Client: The target is the Rho-binding antiterminator from Undibacterium: MNNTPENTYRSVNCEFHDVLEALATRRQRCVLVYLAEDGSTQTCEALITDVYAKAGADYLRLDNASELRLDRLLQVDGERPEQFELRFPNR

The starting nanobody, numbered sequentially along its chain, is: QVQLVESGGGLVQAGGSLRLSCAASGSTSSILAMGWYRQAPGKQRELVAVINAPGNAHYADSVEGRSTISSDNAKNTVYLQLSSLKPEDTAVYYCNAQLLSPEGPYRVDEYWGQGTQVTVSS

Consultant: All structures and binding effects here are computer predictions, not laboratory measurements.

Client: The first round puts leucine in place of the binder's Val50, in CDR2, which packs against target Leu35. What happens?

Consultant: Predicted binding is weaker, and no reliable pose emerges. The space beside Leu35 may be too tight for a longer side chain.

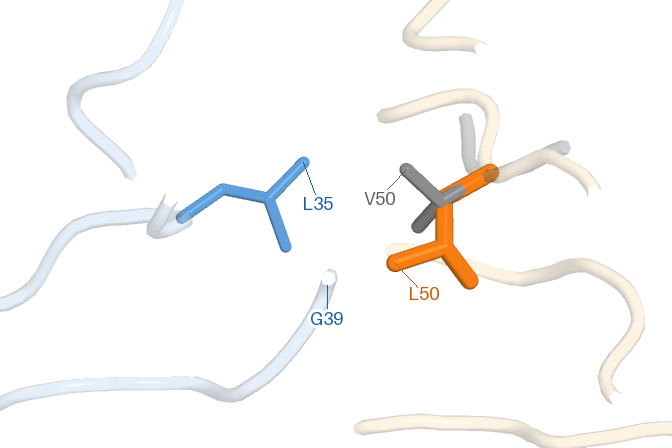
Leucine in place of Val50 near Leu35 and Gly39, with the old side chain gray, the new one orange and target residues blue. These views use one predicted model apiece and draw its polar contacts as dashes; a bond that most other predictions lack is treated as absent in the text.

Client: What about alanine in place of CDR2's Pro54, which touches target Pro81 and Glu82 and hydrogen-bonds to Arg10 through its backbone?

Consultant: It outperforms the start in silico and becomes the current lead. Alanine keeps the Arg10 bond and Glu82 contact but leaves Pro81. Removing proline's ring may let the loop settle more comfortably.

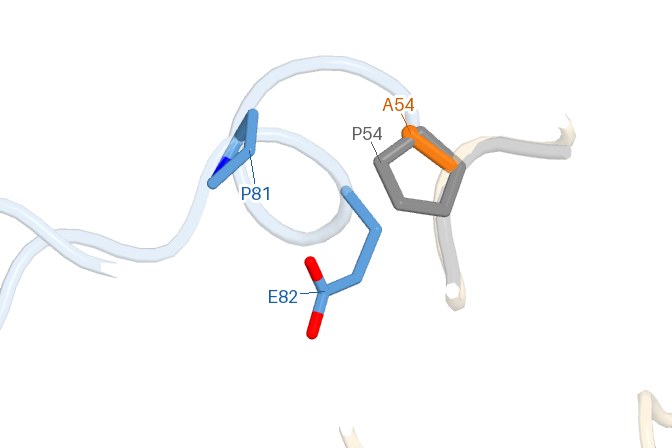
Alanine in place of Pro54, beside target Pro81 and Glu82.

Client: In CDR3, Leu100 touches target Arg80, while Tyr106 covers target Val31, Val33, Gln75 and Asp77. And with phenylalanine in place of both?

Consultant: Predicted binding is much weaker. Phe100 adds Gln75, but Phe106 retains only Val31, alongside a backbone bond to target Thr43. Binder Ile31 and Leu32 also lose Arg80, so the disturbance seems to reach CDR1.

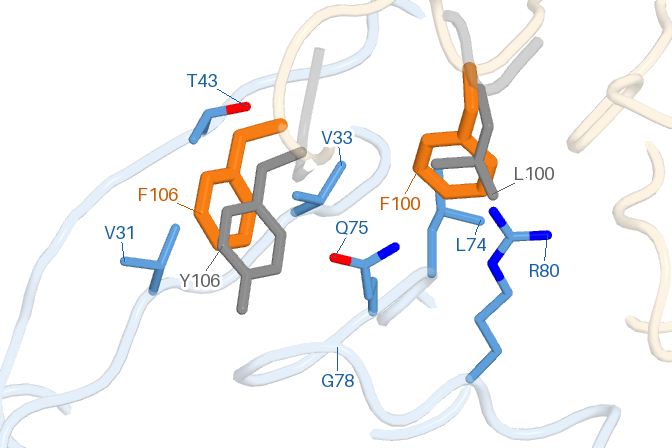
Phenylalanine in place of Leu100 and Tyr106, near target Val31, Gln75 and Arg80.

Client: Next come histidine in place of CDR2's Tyr59, which packs and backbone-bonds with target Asn7, and tyrosine in place of CDR3's Val108, which touches target Thr41.

Consultant: The pair underperforms in silico. His59 trades Asn7 for target Glu6. Tyr108 bonds to Thr41's backbone, while binder Gln98 loses its bonds to the backbones of target Gly39 and Thr41. Either substitution could be responsible.

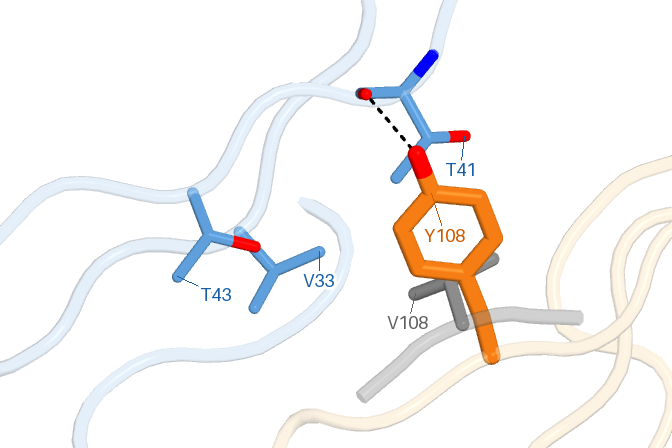
Tyrosine in place of Val108, near target Val33, Thr41 and Thr43.

Client: How does arginine do in place of CDR2's Ala53, which rests against target Glu82?

Consultant: The predicted effect is negative. Arginine still touches Glu82 but brings its positive charge near target Arg80. Repulsion, added bulk or both may be the cost.

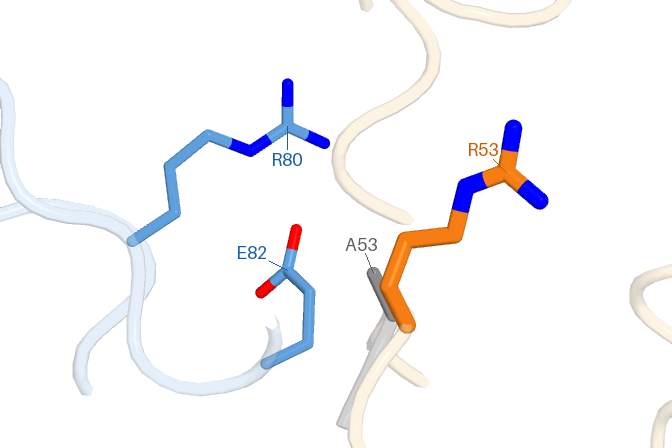
Arginine in place of Ala53, near target Arg80 and Glu82.

Client: CDR1's Leu32 packs against target Leu74 and Arg80. What does isoleucine in its place do?

Consultant: It is predicted to diminish binding. Isoleucine holds Leu74 but loses Arg80, suggesting that leucine's shape is what spans the two.

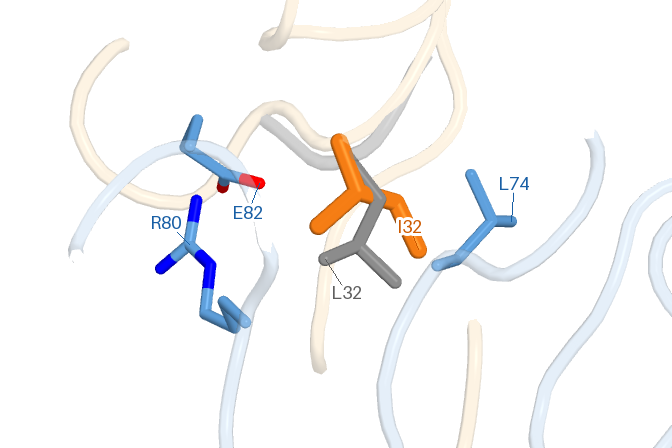
Isoleucine in place of Leu32, near target Leu74 and Arg80.

Client: Back at target Leu35, what about tyrosine in place of Val50?

Consultant: Predicted binding is far weaker, with no trustworthy pose. Leucine and tyrosine together suggest that this spot has little spare room.

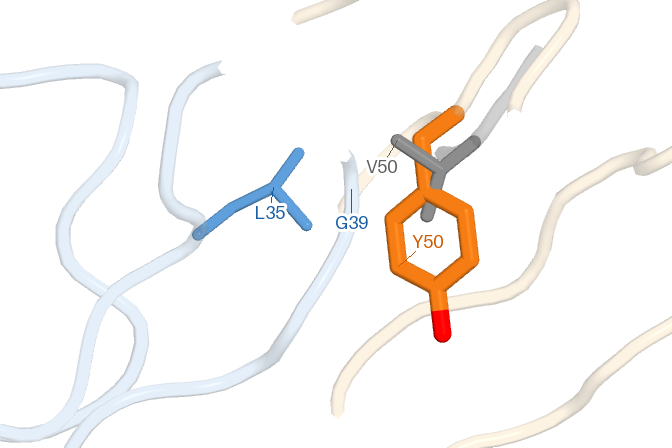
Tyrosine in place of Val50, near target Leu35 and Gly39.

Client: Suppose arginine goes in place of both CDR2's Asn56, which touches target Asp71, and Leu100, which touches target Arg80.

Consultant: That underperforms badly in silico, leaving the pose uncertain. Both sites lie near target arginines, so repulsion is plausible, though the two effects can't be separated.

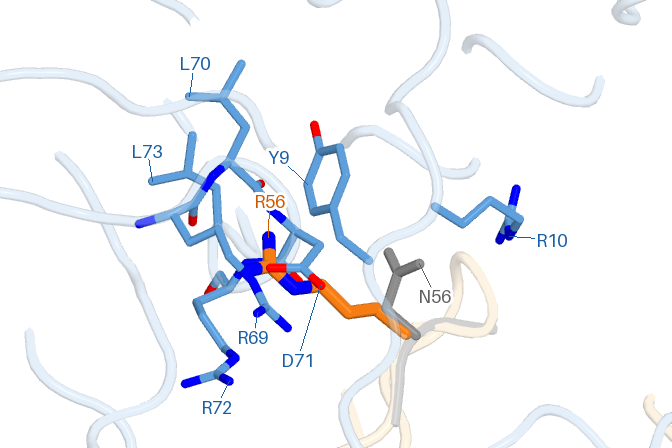
Arginine in place of Asn56, overlaid on the earlier pose near target Arg10, Asp71 and Arg72.

Client: And asparagine in place of CDR3's Gly104, which has no consistent target contact?

Consultant: Predicted binding is weaker. Asparagine makes none either, but binder Leu100 loses Arg80, and Tyr106 exchanges target Asp77 for Thr43. Glycine's flexibility may help position the loop.

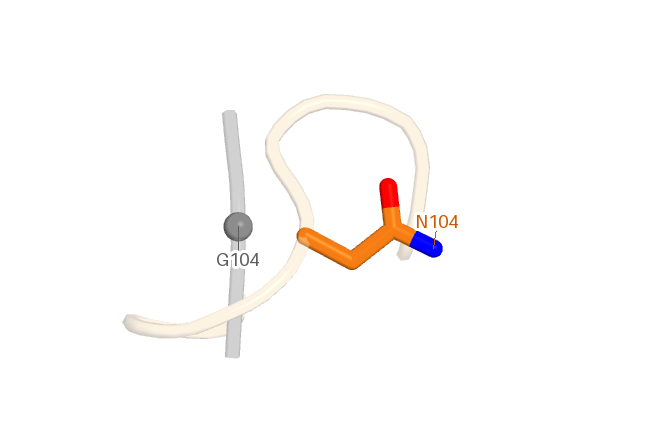
Asparagine in place of Gly104, with no target residue close enough to draw.

Client: Its neighbor Pro105 also lacks a lasting contact. What follows from serine in its place?

Consultant: The predicted effect is negative. Serine stays off the target, yet the pose moves and binder His58 loses its bond to the backbone of target Glu37. Proline probably braces CDR3.

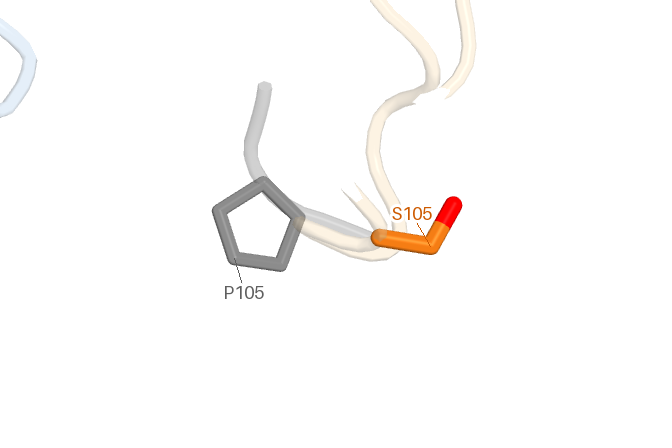
Serine in place of Pro105, with the old binder overlaid on the new pose and no target residue nearby.

Client: What about arginine in place of Tyr106, over target Val31, Val33, Gln75 and Asp77?

Consultant: It underperforms in silico. Arginine touches only Val31, with no salt bridge to Asp77, and binder Leu100 loses Arg80. Tyrosine's ring and hydroxyl together may suit this partly oily, partly polar patch.

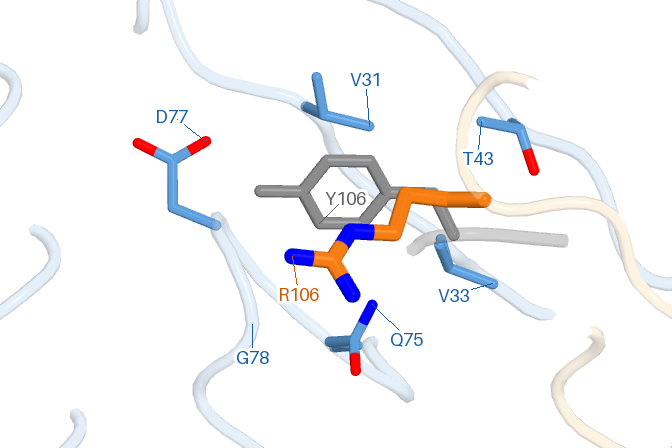
Arginine in place of Tyr106, near target Val31, Val33, Gln75 and Asp77.

Client: Now there is arginine in place of Leu32, against target Leu74 and Arg80, with aspartate in place of Ala53, against target Glu82.

Consultant: Together they are predicted to diminish binding sharply, and no dependable pose remains. Each puts a charge beside a like charge, which could explain it.

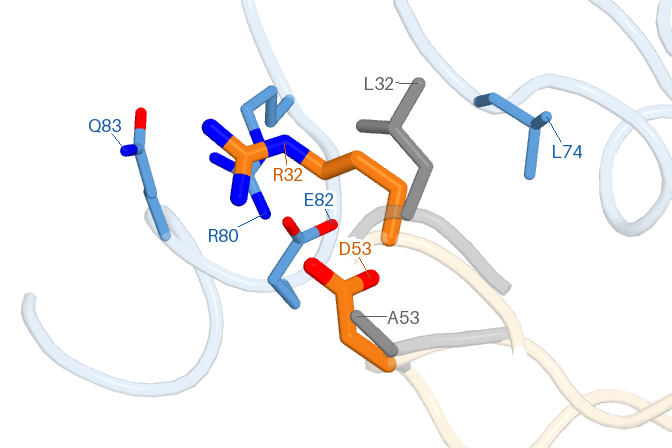
Arginine in place of Leu32 and aspartate in place of Ala53, overlaid on the earlier pose near target Leu74, Arg80 and Glu82.

Client: CDR2's Ala57 has no regular contact with the target. How does histidine fare in its place?

Consultant: Predicted binding is weaker. Histidine bonds to the backbone of target Glu6, but binder Leu100 loses Arg80. The new bond apparently doesn't compensate.

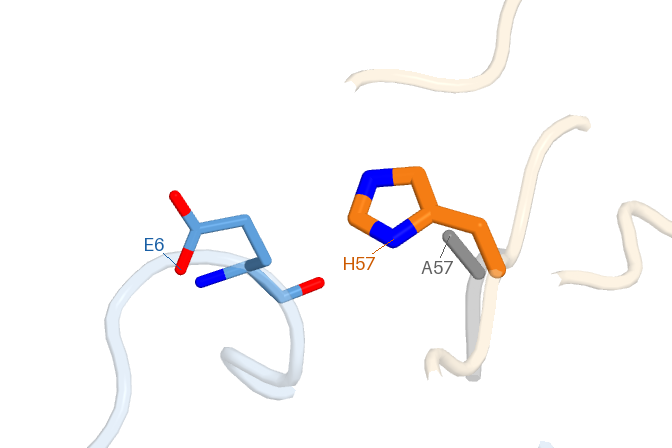
Histidine in place of Ala57, beside target Glu6.

Client: Consider glycine in place of Tyr106, on the target patch around Val31, plus isoleucine in place of Val108, on target Thr41.

Consultant: The predicted effect is negative. Ile108 adds target Val33, while Gly106 offers only a backbone bond to Thr43. Losing the ring's packing is a likely cause, though it isn't isolated here.

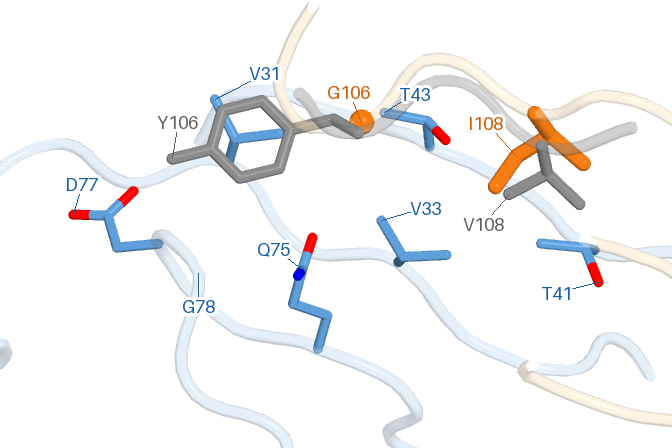
Glycine in place of Tyr106 and isoleucine in place of Val108, near target Val31, Val33, Thr41 and Thr43.

Client: What of aspartate in place of CDR1's Ser30, which makes no stable contact?

Consultant: Predicted binding is essentially unchanged, so the current lead stays. Aspartate only grazes target Arg80, probably too loosely for the opposite charges to matter. Binder Gly55 gains a backbone bond to target Arg10 without evident benefit.

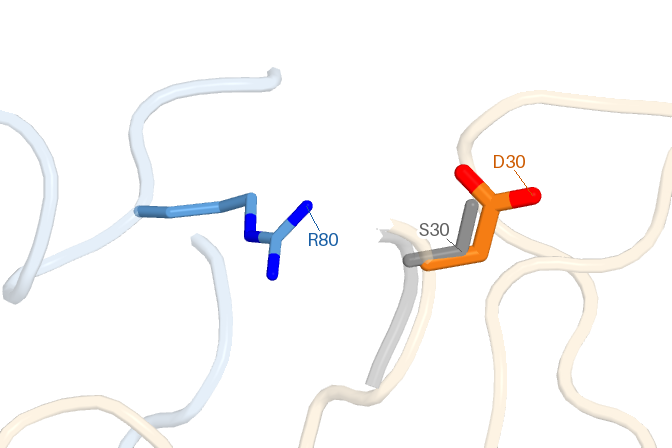
Aspartate in place of Ser30, near target Arg80.

Client: CDR2's His58 hydrogen-bonds to target Asn7, Arg72 and the Glu37 backbone, and packs against Arg72. What happens with phenylalanine in its place?

Consultant: It is predicted to boost binding and joins Ala54 in the current lead. The hydrogen bonds go, but the ring packs against target Leu35, Asp71 and Arg72. Burying nonpolar surface seems worth more here than polar bonds that compete with water.

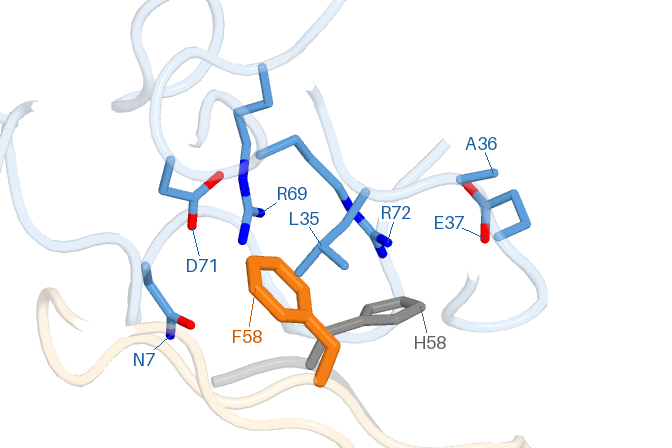
Phenylalanine in place of His58, near target Leu35, Glu37, Asp71 and Arg72.

Client: CDR2's Asn52 touches target Leu74 and bonds to Asp71's backbone, while Val108 touches target Thr41. What about threonine in place of both?

Consultant: The pair outperforms the current lead in silico, and both carry forward. Thr52 keeps Leu74, and binder Asn56 takes over the Asp71 bond. Thr108 packs and hydrogen-bonds with Thr41, although binder Gln98 loses its bonds to the Gly39 and Thr41 backbones. Threonine's combination of methyl and hydroxyl may suit these sites, but the credit can't be divided.

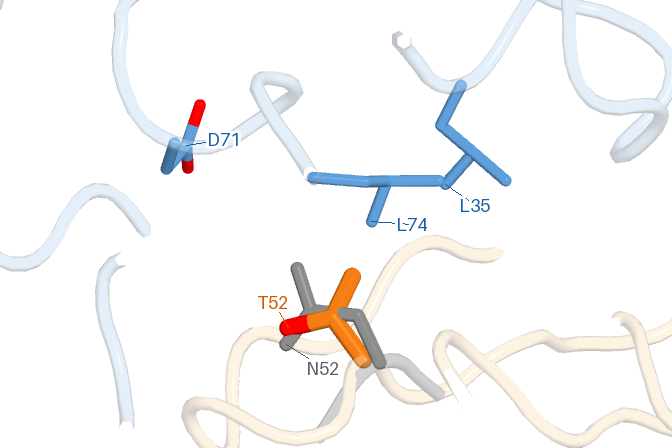
Threonine in place of Asn52, near target Leu35, Asp71 and Leu74.

Client: And valine in place of both Ala53, on target Glu82, and Thr108, bonded to target Thr41?

Consultant: Predicted binding is weaker. Both valines keep their packing partners and binder Gln98 regains those two bonds, but position 108 loses its own. That loss or extra bulk at 53 could be responsible.

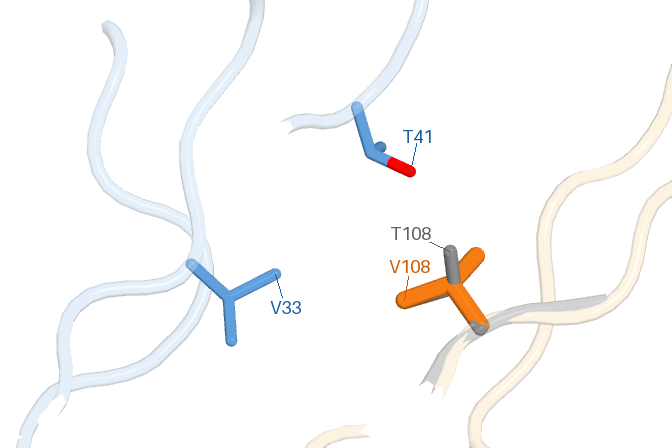
Valine in place of Thr108, near target Val33 and Thr41.

Client: Which design comes out best overall?

Consultant: The one carrying Thr52, Ala54, Phe58 and Thr108. Its modelled interface is confident, and its predicted binding is far stronger than the start's: QVQLVESGGGLVQAGGSLRLSCAASGSTSSILAMGWYRQAPGKQRELVAVITAAGNAFYADSVEGRSTISSDNAKNTVYLQLSSLKPEDTAVYYCNAQLLSPEGPYRTDEYWGQGTQVTVSS

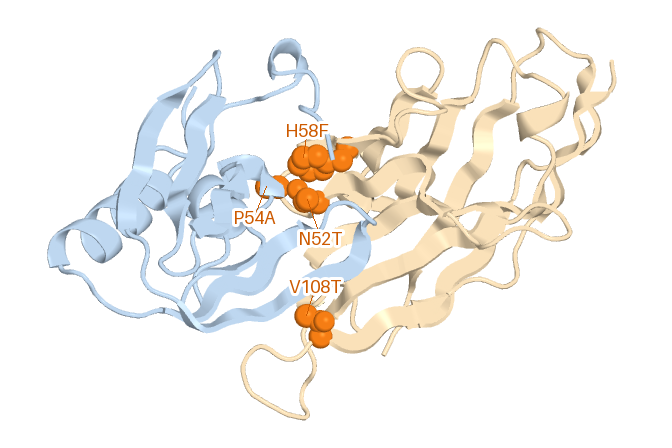
The final complex, with the target pale blue, the binder pale orange and the substituted side chains as orange spheres.

Client: So what does this target want from a binder?

Consultant: The predictions favor well-fitted, uncharged side chains. Target Leu35 takes a compact valine at binder position 50 and a nonpolar ring at 58, which also covers Asp71 and Arg72. Target Leu74 is met by Leu32 and Thr52, and Arg80 by Leu32, Leu100 and the CDR1 backbone. Alanines at 53 and 54 suit target Glu82.

On the polar side, binder Asn56 bonds to target Arg10 and Asp71, Tyr37 to the Asp38 and Gly39 backbones, and Gln98 and Thr108 to Thr41. Tyrosine remains favored at 106, though it ends up with just target Val31 and a backbone bond to Thr43.

The predictions argue against extra bulk at 50, like charges near target Arg80 or Glu82, and loosening the packing on Arg80. They also favor keeping binder Gly104 and Pro105, which seem to shape CDR3 without gripping the target themselves.